Scientist: The surface this 69-residue minibinder covers is a patch of strands and adjoining loops on a Sphingomonas DUF4402 domain-containing protein.

Target: MGPLRTFPFLAALAVLPAAAGAQQLPRQSATPRAVASTALIFPLTLVTRGNLDFGLVASTGAGTVVINPNTNALTTTGLVTSLGGNPRPASFVGAARSASVVIIRIPKSSITIRRAGGTETMVVRDFTLQGQDKRTLARMEAFDFNVGATLVVAAGQAEGVYSGEFDVTVQYP

Starting binder: DNVTIELVEKDGIWYLTAIWDADEDYAKEIMNFIMDLALELFDPEKYDFDPSVTNEDGKFKFTTTIEKQ

How do they meet?

Colleague: The binder's helix lies across target V93 to A95 and R139 to D144, while its third strand pairs with target T45. All structures, and all verdicts on binding, are computed rather than measured.

Scientist: Is the binder worse after M to Q at position 31, N to E at 32 and F to A at 62?

Colleague: Yes, it is predicted to bind far worse. Originally, binder M31 rests against target V93, G94 and A142, N32 hydrogen-bonds to the target's A142 backbone, and F62 grazes target A95. This candidate has no reliable pose, so the damage cannot be traced.

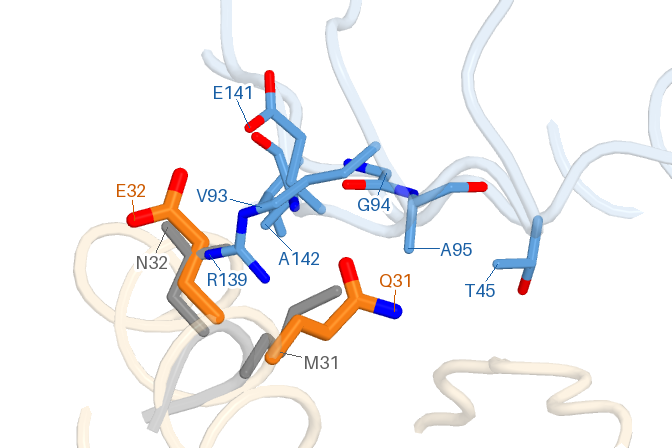
Substitutions at 31 and 32 overlaid on the earlier pose near target V93 and A142, with old side chains gray, new ones orange and target residues blue. Each close-up shows one of several predicted models, with close polar atoms joined by dashes; some don't hold up in repeat predictions, and the text doesn't count them.

Scientist: With M to F at position 35 and V to L at 53, would binding get stronger?

Colleague: No, it is expected to weaken greatly. Binder M35 nestles among target A95 and M140 to A142, and binder V53 meets target T45 and V47. Bulkier replacements may not fit, but no dependable pose confirms that.

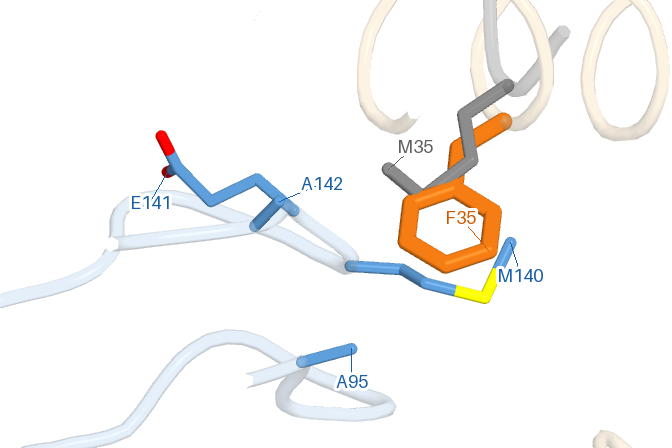
M to F at position 35, beside target A95 and M140.

Scientist: What happens to affinity with A to Q at position 27, K to F at 28 and M to L at 35?

Colleague: Predicted affinity falls sharply. Phenylalanine cannot reproduce binder K28's salt bridge to target D144, and glutamine might crowd target R49 and V93. With the pose uncertain, no single substitution can be blamed.

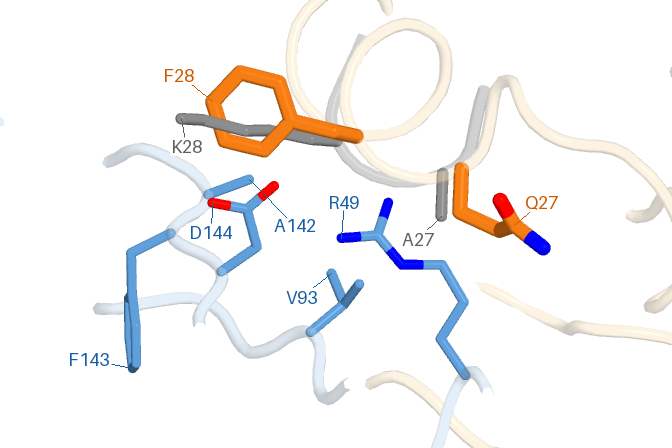
Substitutions at 27 and 28, near target R49 and D144.

Scientist: Do E to N at position 24, D to G at 50 and S to T at 52 reduce binding?

Colleague: No, they increase predicted binding, and this becomes the parent sequence. The contacts don't explain it: before and after, binder positions 24 and 50 lack steady partners, and 52 only brushes target T45.

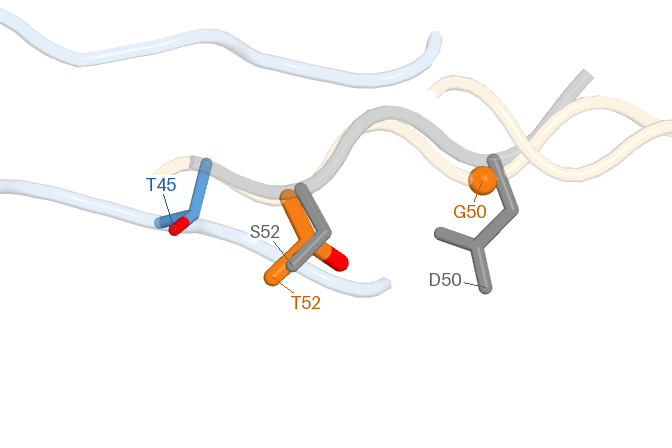
Substitutions at 50 and 52, with target T45.

Scientist: I'm curious whether T to H at position 52 leaves the target bound more firmly.

Colleague: No, about as firmly in the model, so the parent sequence stays. Either side chain only skims target T45, and a shift in pose trades contacts elsewhere.

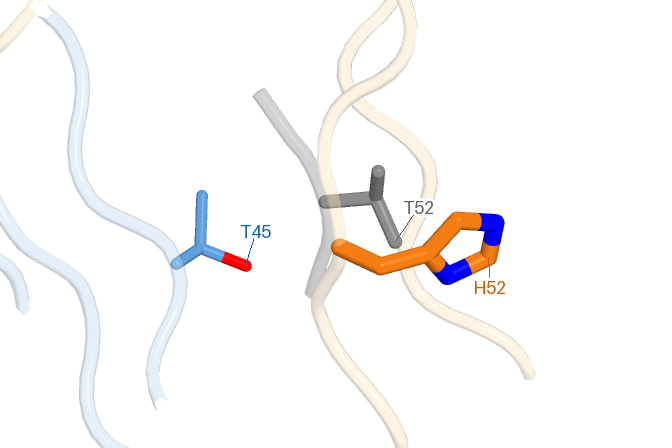
T to H at position 52, beside target T45.

Scientist: Is binding preserved, improved or reduced following M to I at position 31 and F to L at 62?

Colleague: Greatly reduced, by prediction. Binder I31 keeps target A142 but loses V93 and G94, and binder L62 no longer reaches target A95. Branched isoleucine may lack methionine's reach, though neither substitution is isolated.

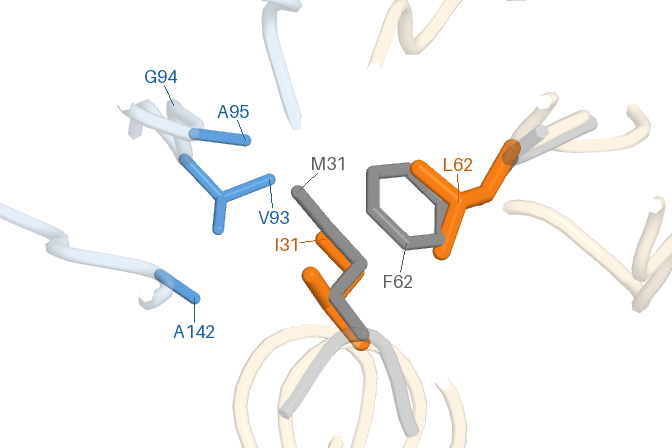
Substitutions at 31 and 62, near target V93, G94 and A95.

Scientist: Is the binder worse after F to L at position 60?

Colleague: No, it is predicted to bind better, and L60 is carried forward. It gives up target V47 but stays against target R49. The pose shifts: binder A22 and N24 gain backbone hydrogen bonds to that arginine, and binder D25 gains a salt bridge to it. The smaller side chain may let this loop settle, apparently outweighing losses that include binder D36's bridge to target R139.

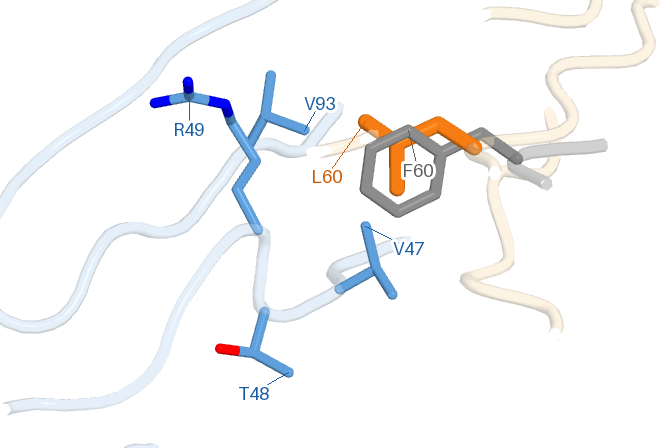
F to L at position 60, beside target V47 and R49.

Scientist: With N to D at position 55, L to H at 60 and E to I at 67, would binding strengthen?

Colleague: No, modelled binding weakens severely. Binder position 55 loses its hydrogen bond to the target's T48 backbone, plausibly because aspartate lacks asparagine's donor group. Binder H60 leaves target R49, and the loop's bonds to that arginine vanish. Binder position 67 has no steady contact either way.

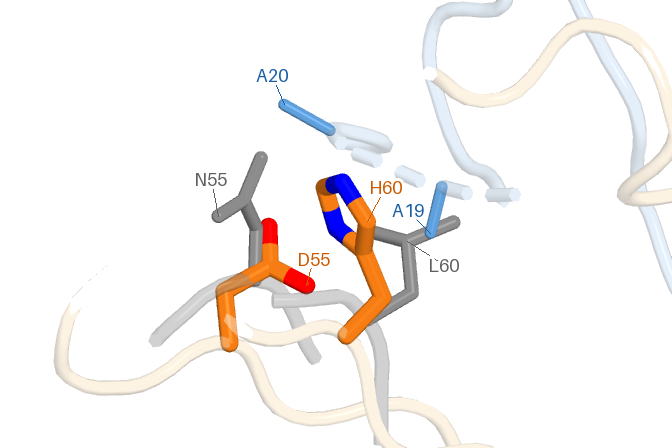
Substitutions at 55 and 60, with the old binder overlaid on the new pose and target A19 and A20 drawn.

Scientist: What happens to affinity with A to K at position 22?

Colleague: Computed affinity falls. Lysine still leans on target R49, but the backbone hydrogen bond goes, as does binder N55's bond to target T48. The longer, positive side chain probably suits that arginine poorly.

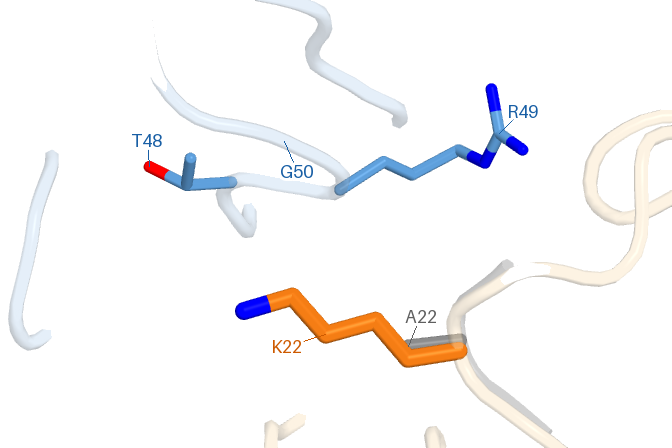
A to K at position 22 near target R49, with the old binder overlaid on the new pose.

Scientist: Does A to K at position 22 reduce binding when combined with M to F at 35 and V to I at 53?

Colleague: Yes, predicted binding drops steeply. Binder K22 again lacks the bond to target R49, and binder F35 loses target A142, while I53 keeps valine's contacts. The drop exceeds that from lysine alone, perhaps because the rigid ring unsettles the helix.

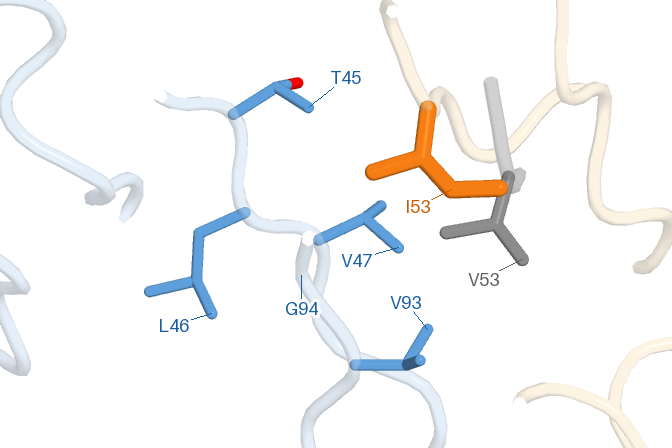
V to I at position 53, beside target T45, L46 and V47.

Scientist: I wonder whether M to I at position 35, L to Y at 39 and V to L at 53 give a firmer hold.

Colleague: No, a much looser one is predicted. Binder I35 loses target A95 and A142, and binder position 39 swaps target M140 for R139. Binder L53 loses the backbone hydrogen bond to target T45, suggesting leucine supports strand pairing less well than beta-branched valine.

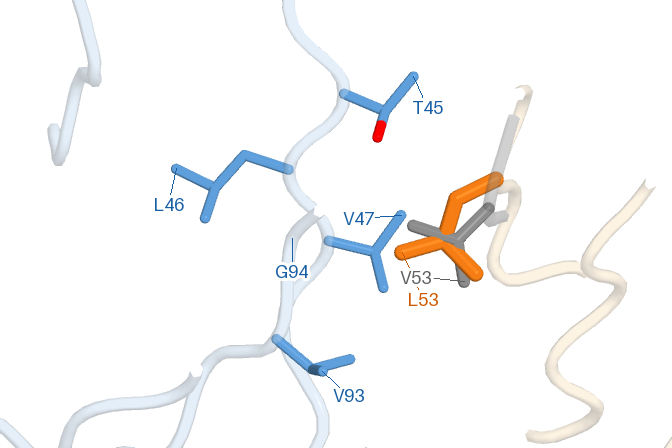
V to L at position 53, near target T45, V47 and V93.

Scientist: Is binding preserved, improved or reduced following N to E at position 24?

Colleague: Reduced, in the prediction. The backbone bond to target R49 survives, so the local contacts offer no explanation. Elsewhere, the parent sequence's salt bridge from binder D48 to target R97 disappears.

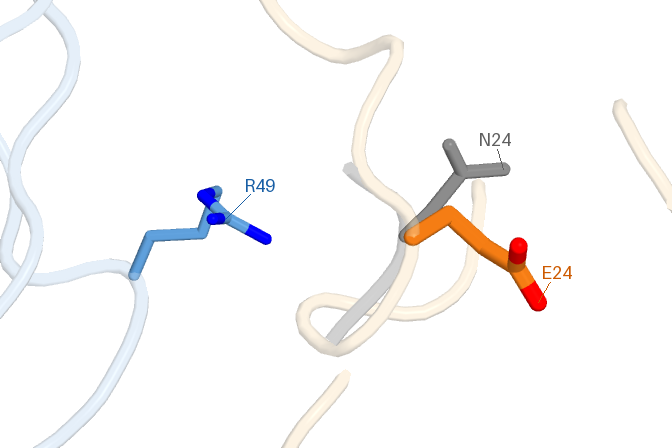
N to E at position 24, beside target R49.

Scientist: Is the binder worse after N to V at position 32 and D to E at 48?

Colleague: Yes, it is expected to bind far worse. Valine's side chain cannot hydrogen-bond to the target's A142 backbone and touches target M140 instead. Binder E48 trades the bridge to target R97 for contact with target F42. Either polar loss could matter.

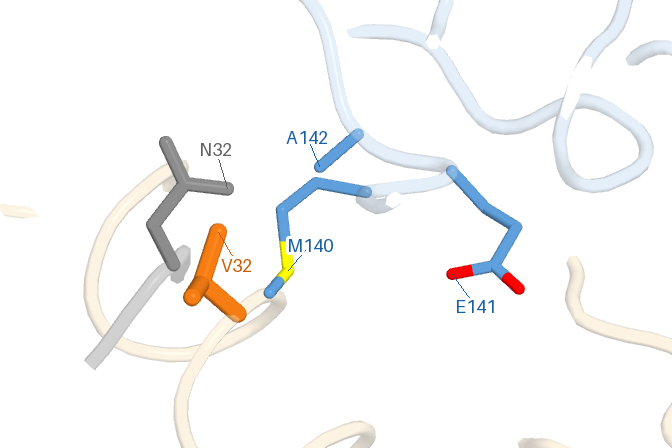
N to V at position 32, near target M140 and A142.

Scientist: With A to T at position 27, M to I at 35 and T to I at 64, would binding get stronger?

Colleague: No, computed binding stays about the same, and the parent sequence stands. Binder T27 adds contact with target R49, binder I35 again loses target A95 and A142, and binder I64 drops a faint touch on target M140. Gains may offset losses, but methionine at 35 seems replaceable here.

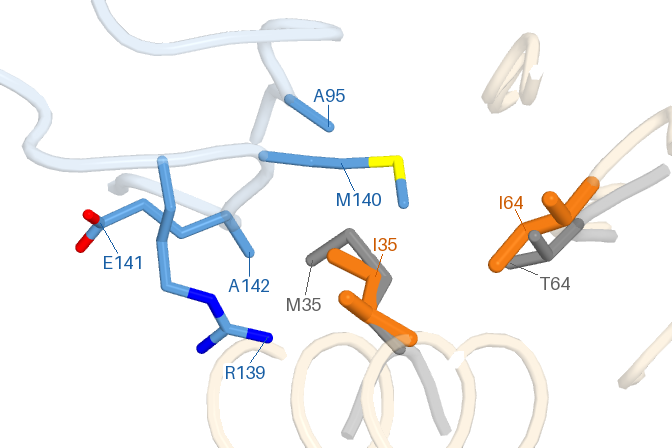
Substitutions at 35 and 64, near target A95 and M140.

Scientist: What happens to affinity with D to N at position 25, N to T at 55 and F to L at 62?

Colleague: Predicted affinity falls. The binder's neutral N25 cannot form the salt bridge to target R49, its T55 misses the hydrogen bond to target T48, and its L62 leaves target A95. Their separate costs are unknown.

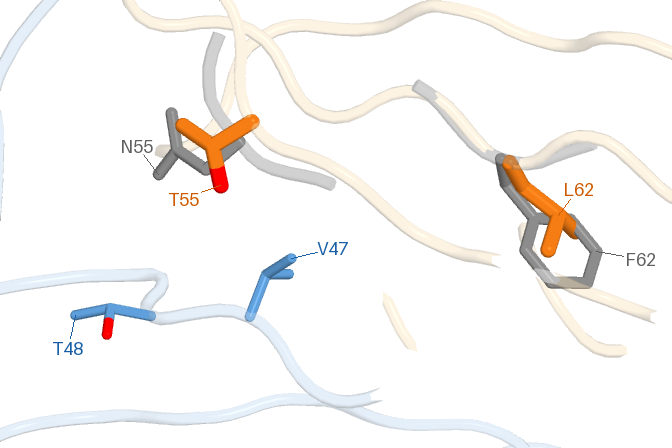
Substitutions at 55 and 62 near target V47 and T48, with the old binder overlaid on the new pose.

Scientist: Do A to S at position 27 and G to E at 50 reduce binding?

Colleague: No, they increase modelled binding, and both are kept. Where binder A27 rests on target V93, serine offers a hydroxyl that hydrogen-bonds to target R49. Binder E50 only grazes target P43, and binder P51 regains target A95. The new bond is a plausible cause, but the substitutions arrive together.

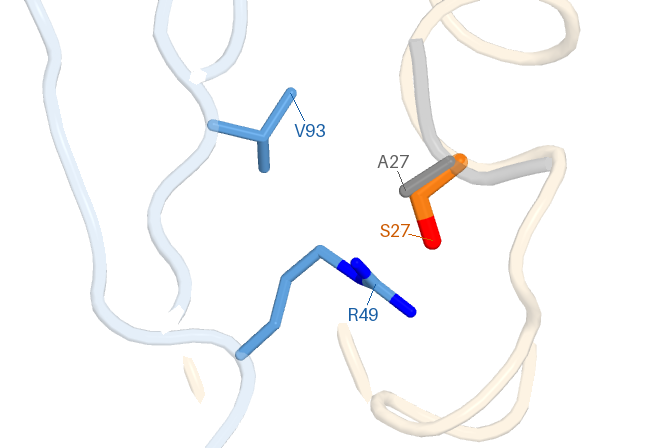
A to S at position 27, beside target R49 and V93.

Scientist: Which candidate is best overall?

Colleague: That last one, predicted to bind far better than the start. It carries N24, S27, E50, T52 and L60.

Its sequence: DNVTIELVEKDGIWYLTAIWDADNDYSKEIMNFIMDLALELFDPEKYDFEPTVTNEDGKLKFTTTIEKQ

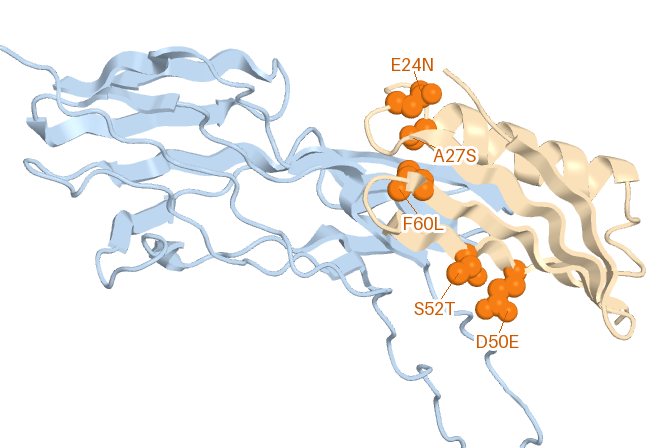
The final complex, with the target pale blue, the binder pale orange and side chains that differ from the start as orange spheres.

Scientist: So what does this target want from a binder?

Colleague: The predictions favor surrounding target R49 with polar partners: the binder's loop backbone at 22 to 24, an acidic D25 and a small hydroxyl at 27. Single substitutions favor alanine over lysine at binder position 22, asparagine over glutamate at 24, and leucine over phenylalanine at 60.

They also favor nonpolar cover for target V93 to A95, M140 and A142, supplied by the binder's flexible M31 and M35, with L39, F49 and P51. Beta-branched binder V53 pairs with target T45. Around these, binder N32 and N55 hydrogen-bond to the target's backbone, while binder K28 and D48 match the charges of target D144 and R97.

They disfavor an aromatic ring at binder position 35, leucine at 53, a smaller residue at 62, and replacing M31 or those polar anchors, though these warnings rest on combined substitutions.